The target was an amino acid acetyltransferase from Clavibacter, or possibly one domain of it. Its binding site combined strands, helices and loops, with many aromatic and aliphatic side chains and several aspartates.

Target sequence: MQIDVGHGRSGTDVRRVLEALPDWFGDPDAIDAYVVDAESDRYDSLLASDGTQVLGVALVHRHFPEAAELHLIAVAPEAQGRGIGRLLVERVSADLAASGCAVLSVHTVGPSFDHEPYARTRRFYGRLGFLPLEEHTGLDWSGPTLILVRPLR

The starting design was an 88-residue minibinder: NEEDSDIDPADRDRFEREASSILLSYGGMKAALRRDPEFRRLVAEFRKKYPARIVNRLIKRVEKSVSGALRSFGTALYPPPKSAAAAQ

Predicted complex (target, then binder):
């Protein structure tokens, strides 16, 4: 109940959260890249905390005044099932809308690649109002990338 | 920078799809991929048709591709199926 979401930057907490999720981030090079991104001015950084520790993180890349991308969203395993992912997306969206941004995008694995965890990820985004925009093969990896967009009004 | 003229395109696509799915289920952990029984069977099947050089090239391409996906698809809200099956 006492989760506070706000702007904050912590490469240390990003590393700790991602290292606790080895089934998503078993590649240390991917973790290193996100830790660098967490300390970069290129990204807006948000932290979800219970007052004791950071339980969730999000990184946002504002590509244009009108459009931003959700670059990273991760919740610590012990904190999953508490709606923290939704709180992070809602706060990101509110801040972007207040600053004149019209859309929030995200890249994910496309549905033509049959992989149950990413099907759950797509359902999470769908419940939050993200709409399919385009699917491309070979964009981010050799398989399909689905680009989703959330209108921010 | 070698072309794929020495591999049947359907074989290449199948290997890459199946190996990528396995590696993604381990969060990109290469050592876990190499120990996975399903992956070992896939490699053994392909080695009947292709020399080690070609199969190793496919493996390295899968590893690079999955690393790119993980750097681009930063969403970790639910465990993958292999982790979910182990975390009962």
């Amino acid at each position: 109940m006492q989760i506070d979401v706000g702007h904050g930057r912590s490469g240390t907490d990003v590393r700790r959260v991602l290292e606790a999720l080895p089934d998503w981030f078993g590649d240390p090079d991917a973790i290193d890249a996100y830790v660098v991104d967490a300390e970069s001015d290129r990204y807006d950084s948000l932290l979800a905390s219970d007052g004791t520790q950071v339980l969730g993180v999000a990184l946002v890349h504002r590509h244009f005044p009108e459009a931003a991308e959700l670059h990273l969203i991760a919740v610590a395993p012990e904190a999953q099932g508490r709606g923290i992912g939704r709180l992070l997306v809602e706060r990101v969206s509110a801040d972007l809308a207040a600053s004149g941004c019209a859309v929030l995008s995200v890249h994910t694995v496309g549905p033509s690649f049959d992989h149950e965890p990413y099907a759950r990820t797509r359902r999470f985004y769908g419940r939050l109002g993200f709409l399919p925009l385009e699917e491309h093969t070979g964009l981010d990896w050799s398989g399909p990338t689905l680009i989703l967009v959330r209108p921010l009004r | 920078n070698e072309e794929d003229s020495d591999i049947d395109p359907a074989d290449r696509d199948r290997f890459e799809r199946e190996a990528s799915s396995i590696l993604l289920s381990y969060g990109g952990m290469k050592a876990a991929l190499r120990r996975d029984p399903e992956f070992r069977r896939l490699v053994a099947e392909f080695r009947k048709k292709y020399p080690a050089r070609i199969v190793n090239r496919l493996i390295k391409r899968v590893e690079k591709s999955v690393s790119g996906a993980l750097r681009s698809f930063g969403t970790a809200l639910y465990p993958p199926p292999k982790s979910a099956a182990a975390a009962q």

All structures and outcomes here were computed rather than measured, so every effect on binding is a prediction.

## Variant 1: S25D+R71K

One would expect S25D+R71K to bind more tightly than the starting design. In binder helix 1, S25 had only grazed target D23 and H115, whereas D25 hydrogen-bonded to H115, a suitable partner for a carboxylate. In helix 4, K71 kept arginine's contact with target A30 and backbone hydrogen bond to Y34, and added the acidic D29. Binder R17 also gained contact with target F113. Either replacement could have helped, and both were carried forward in the current lead.

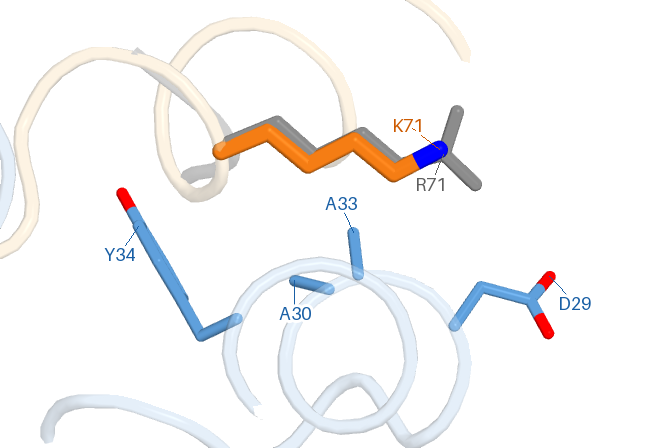
R71K near target D29, A30 and Y34, with the old side chain gray, the new one orange and target residues blue. In every panel, a dashed line is a polar contact in that particular model; the text follows the consensus of the predictions, so the two can differ.

## Variant 2: D25S+G28K

D25S+G28K likely made the binder much looser than the current lead. The variant could not be placed reliably and was dropped. D25S removed the carboxylate bonded to target H115, but the starting design had accommodated serine. Suspicion therefore fell on the long lysine replacing a loop glycine beside target G26 and D27.

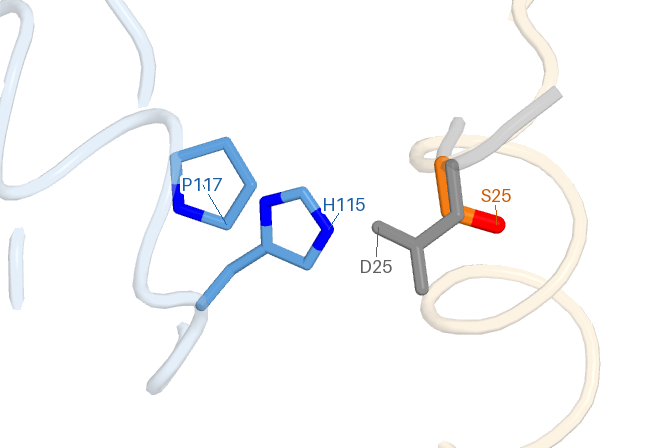
D25S overlaid on the earlier pose, near target H115 and P117.

## Variant 3: R17K+G74Q

After R17K+G74Q, the binder showed a large predicted loss in affinity relative to the current lead. Binder R17 had touched target F113, while the loop backbone at G74 had hydrogen-bonded to target Y34 and I73. Glutamine may have crowded that close approach, although no dependable structure emerged to show it.

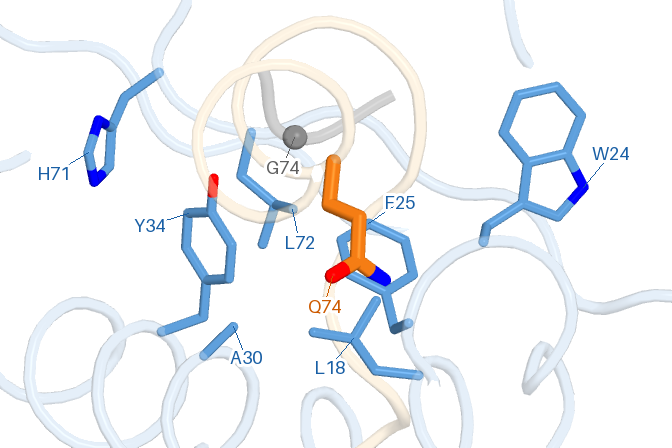
G74Q overlaid on the earlier pose, among target W24, F25, Y34, H71 and L72.

## Variant 4: L24H+G27L

With L24H+G27L, the target was predicted to find the binder a far looser partner. Binder L24 had rested against target F113, H115 and W141, and binder G27 had made backbone hydrogen bonds with target D23, G26 and D27. The new arrangement was uncertain. Polar histidine may have suited the aromatic patch poorly, or leucine may have distorted the glycine loop.

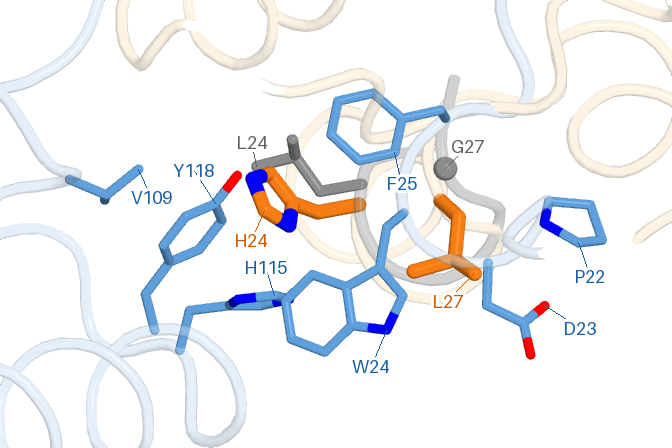
L24H+G27L overlaid on the earlier pose, near target D23, W24, H115 and Y118.

## Variant 5: G74D

In terms of predicted binding, G74D was a large step backward from the current lead, leaving no trustworthy placement. Here the binder's glycine was replaced alone. With its backbone held against target Y34 and I73, the position probably lacked room for aspartate or the earlier glutamine, and burying a charge would add a further cost.

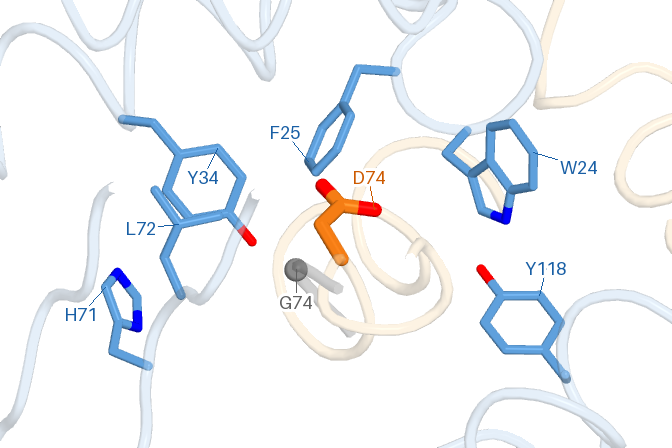
G74D among target W24, F25, Y34, H71, L72 and Y118.

## Variant 6: L70Y+K71Y

The L70Y+K71Y variant probably bound far worse than the current lead. Both original helix 4 residues had made backbone hydrogen bonds to target Y34, and the lysine had also touched target D29 and A30. Adjacent bulky rings may not have fitted there, but their contacts could not be established.

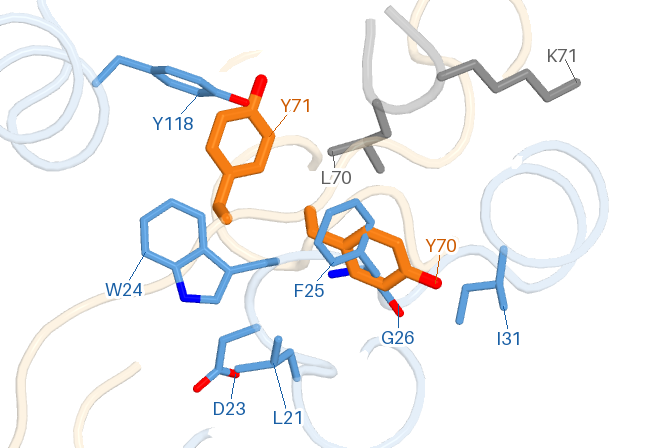
L70Y+K71Y overlaid on the earlier pose, near target W24, F25, I31 and Y118.

## Variant 7: L24E+L77K

One would expect L24E+L77K to bind much more weakly than the current lead. Binder L24 had faced the aromatic patch, and loop residue L77 had lain against target I73, V75 and F124. No convincing complex formed in the prediction, plausibly because charged groups pay heavily to leave water for nonpolar surfaces.

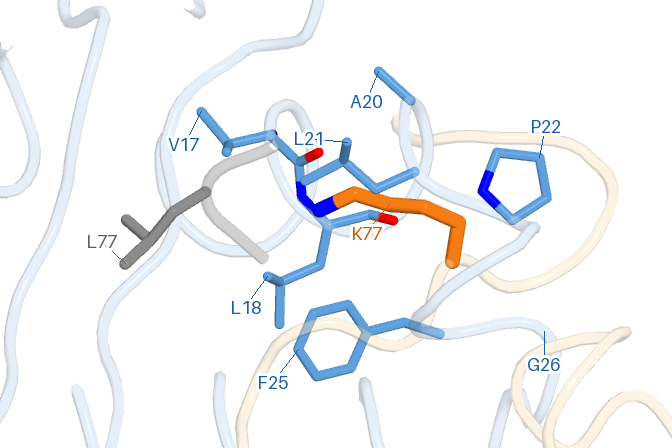
L77K overlaid on the earlier pose, near target V17, L18, L21 and F25.

## Variant 8: Y78L

Y78L likely made the binder neither tighter nor looser than the current lead. Leucine preserved this loop position's backbone hydrogen bond to target W24 and added contacts with target R120 and F124. The extra packing brought no evident benefit, so tyrosine stayed.

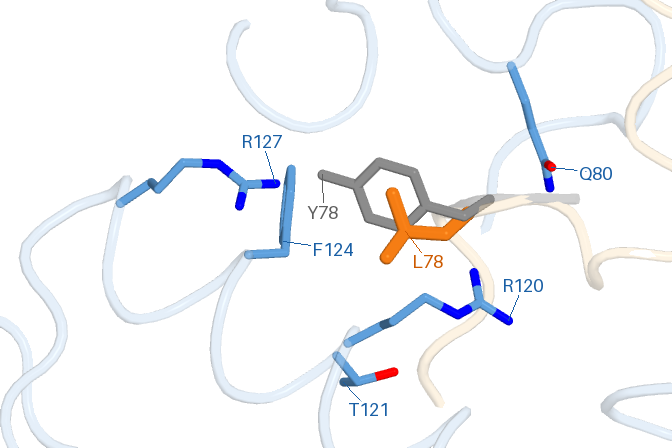
Y78L beside target Q80, R120, T121, F124 and R127.

## Variant 9: L24T+M29K

After L24T+M29K, computed affinity fell far below that of the current lead, and the binding geometry was unresolved. Threonine, shorter and more polar than leucine, may have covered target F113, H115 and W141 poorly. However, lysine also introduced a charge where binder M29 had touched target G26, so the cause remained open.

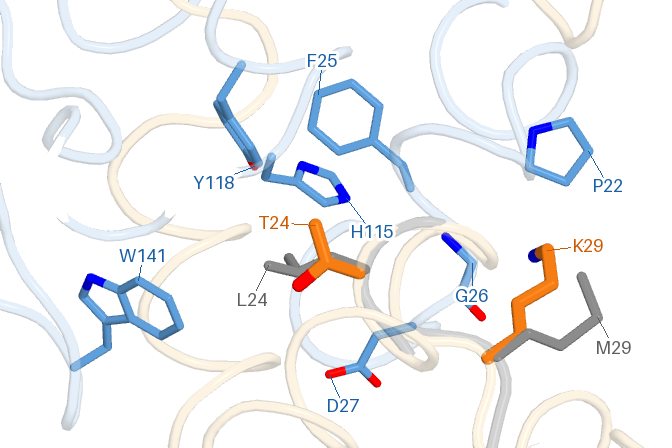
L24T+M29K overlaid on the earlier pose, near target G26, D27, H115 and W141.

## Variant 10: P80G

With P80G, the target was predicted to find the binder a tighter partner. The loop proline had leaned on target D23, whereas glycine only brushed D23 and W24. Binder K82 and S83, however, gained backbone hydrogen bonds to target D23, and K82 also settled against it. Removing proline's rigid ring probably let helix 5 approach. This variant became the current lead.

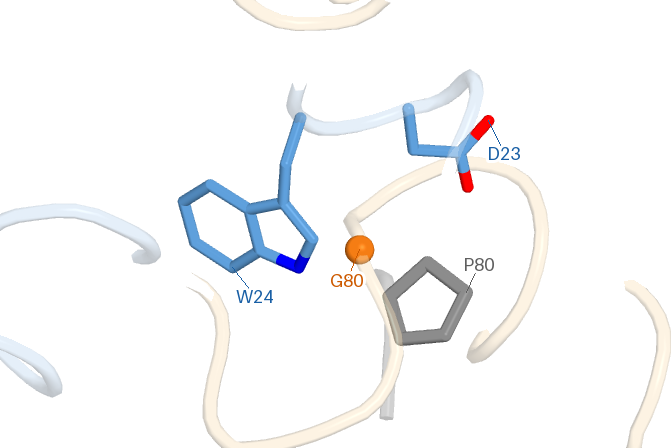
P80G beside target D23 and W24.

## Variant 11: S5A

In terms of modelled binding, S5A was neither a gain nor a loss. Neither serine nor alanine made lasting target contact from this loop near the binder's N-terminus, and the current lead was retained.

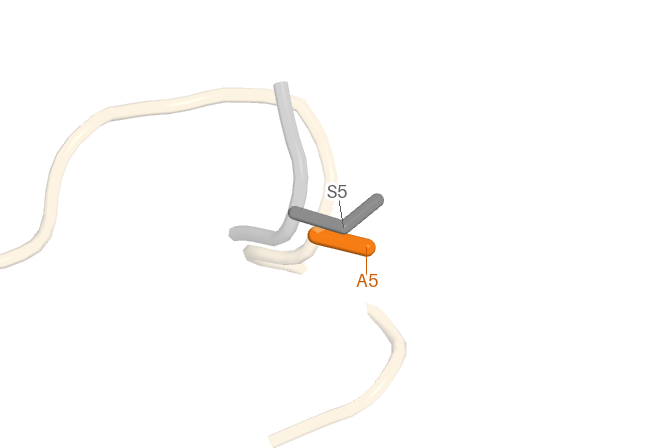
S5A, with no target residue close enough to be drawn.

## Variant 12: G68A

The G68A variant probably bound about as well as the current lead. Both residues only skimmed target D140 from binder helix 4. The added methyl group apparently fitted without contributing, and it was not kept.

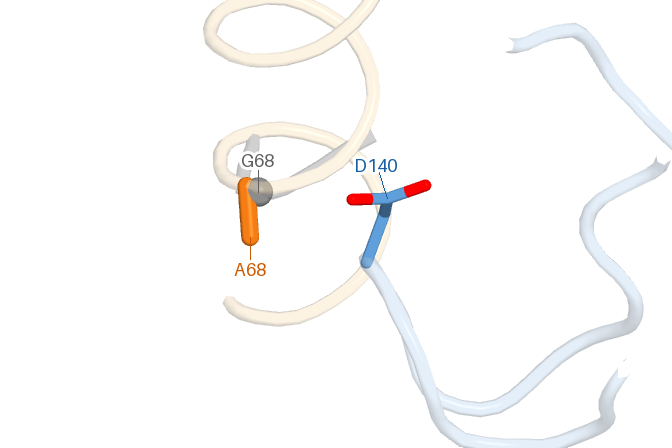
G68A near target D140.

## Variant 13: L24I+A69G

One would expect L24I+A69G to bind far more weakly than the current lead. Binder L24 had contacted target F113 and W141, and binder A69 had met the same tryptophan. With no reliable structure, two explanations remained plausible: isoleucine's different branching spoiled the fit, or glycine removed a contact and loosened helix 4.

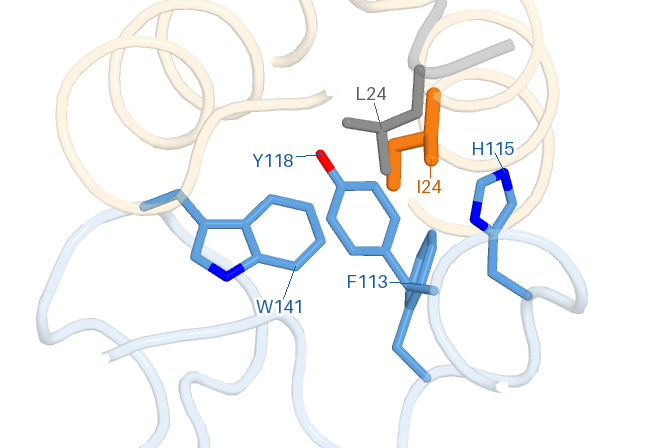
L24I overlaid on the earlier pose, near target F113, H115, Y118 and W141.

## Variant 14: M29N+L70I

M29N+L70I likely made the binder tighter than the current lead. N29 retained methionine's contact with target G26. I70 kept the backbone hydrogen bond to target Y34 and newly nestled against F25 and A30. Elsewhere, binder R17 lost contact with target F113, and binder S72 lost a hydrogen bond to target D140. The added nonpolar packing may have outweighed those losses, though neither replacement was tested alone. Both were carried forward.

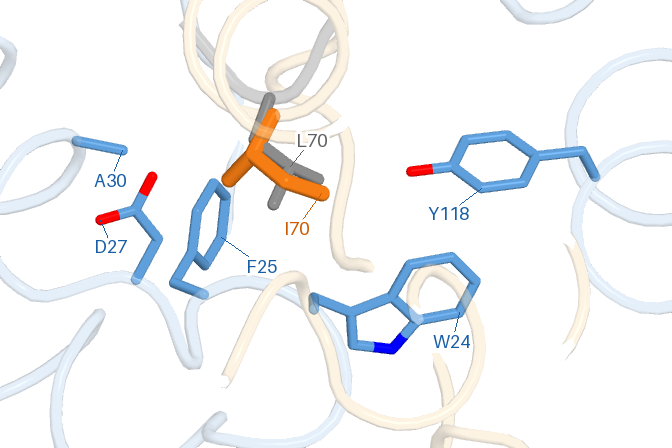
L70I among target W24, F25, D27, A30 and Y118.

## Variant 15: S72N

After S72N, predicted affinity stayed level with the current lead. Asparagine sat against target D140 as serine had, suggesting that either small polar residue suited this helix 4 position. Serine remained.

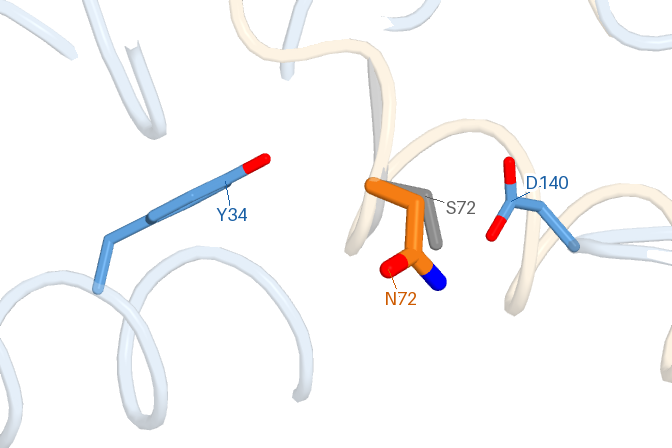
S72N near target Y34 and D140.

## Variant 16: Y78L

With Y78L in the current lead, the target was expected to find the binder an essentially unchanged partner. By now the tyrosine lay against target W24, R120 and T121 and hydrogen-bonded to T121 and the P117 backbone. Leucine kept the R120 contact and the backbone bond to W24, adding contact with target F124 and a backbone bond to Q80. Binder A76 also reached target L21 and A74, and binder P81 reached target W24. These exchanges apparently balanced, and tyrosine stayed.

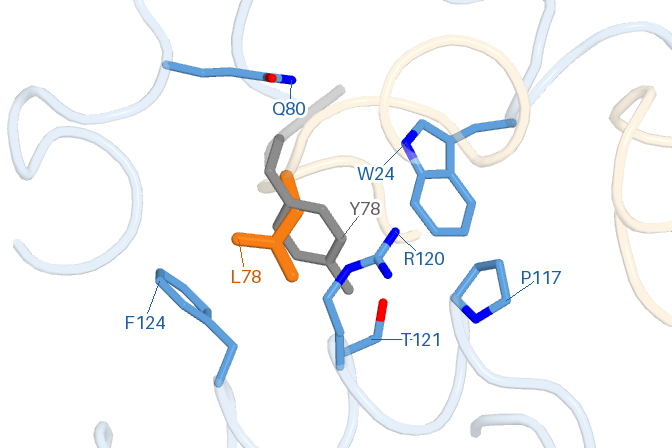
Y78L among target W24, Q80, P117, R120, T121 and F124.

## Variant 17: Y78D

In terms of predicted binding, Y78D was about even with the current lead. Aspartate gave up tyrosine's packing and its bonds to target P117 and T121, but kept the backbone bond to W24. A salt bridge with target R120, another hydrogen bond to W24 and a backbone bond to Q80 seemed to compensate. It was not adopted.

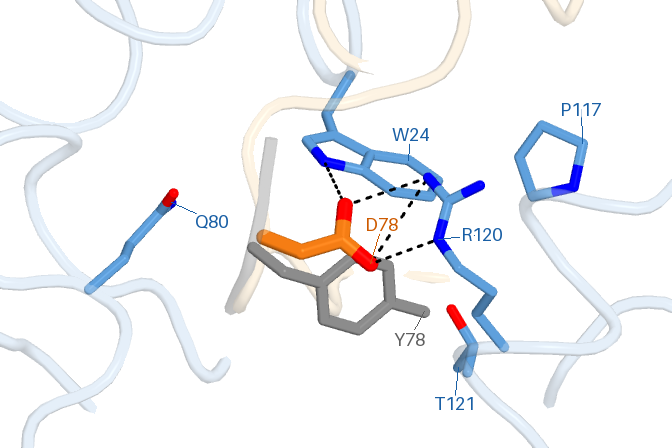
Y78D among target W24, Q80, P117, R120 and T121.

## Variant 18: N29E+K71G

The N29E+K71G variant probably bound much worse than the current lead, and its position on the target was uncertain. Glycine removed the side chain that had met target D29 and A30 and may have destabilized helix 4. Glutamate, replacing the asparagine against target G26, may also have been repelled by neighboring target D27.

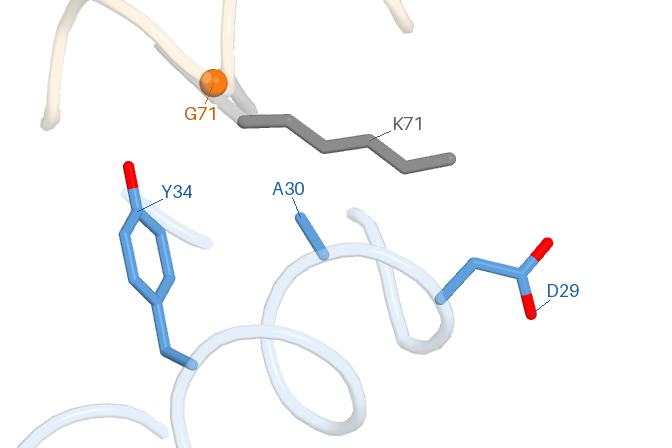
K71G overlaid on the earlier pose, near target D29, A30 and Y34.

## The final design

Variant 14 was the best overall. It carried S25D+M29N+L70I+R71K+P80G and was predicted to bind far better than the starting design, with a confidently modelled interface.

Final sequence: NEEDSDIDPADRDRFEREASSILLDYGGNKAALRRDPEFRRLVAEFRKKYPARIVNRLIKRVEKSVSGAIKSFGTALYPGPKSAAAAQ

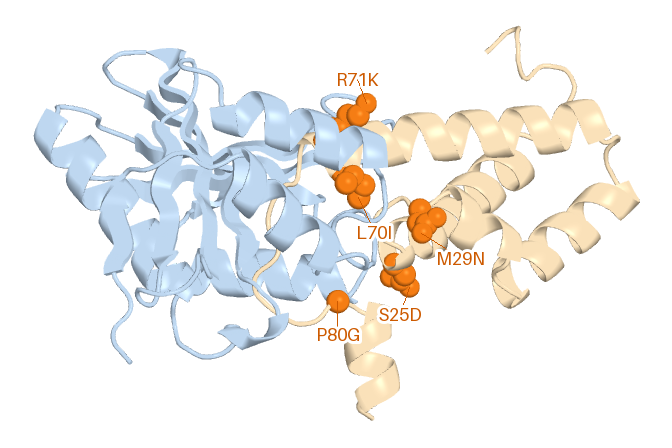
The final complex, with the target pale blue, the binder pale orange and side chains that differ from the start as orange spheres.

The predictions favored a binder whose loop at positions 73 to 78 lay closely along the target, with G74 and A76 bonding to the strand backbone at target I73 and V75. Aromatic binder F73 lay against target H107, V109 and W141, binder T75 hydrogen-bonded to target Y125, and nonpolar binder L77 covered target V75 and F124. Binder F73, T75 and A76 were never varied, so their importance was inferred from contacts alone.

Around that loop, the favored binder had leucine at 24 and alanine at 69 for the aromatic patch, aspartate at 25, neutral asparagine at 29, isoleucine at 70, lysine at 71 and flexible glycine at 80. Positions 5, 68, 72 and 78 tolerated the replacements tried. The clearest thing to avoid was a larger residue in place of binder G74. Paired replacements also argued, less directly, against bulk at 27 and 28, rings at 70 and 71, glycine at 69 or 71, charge at 29 or 77, and replacing L24.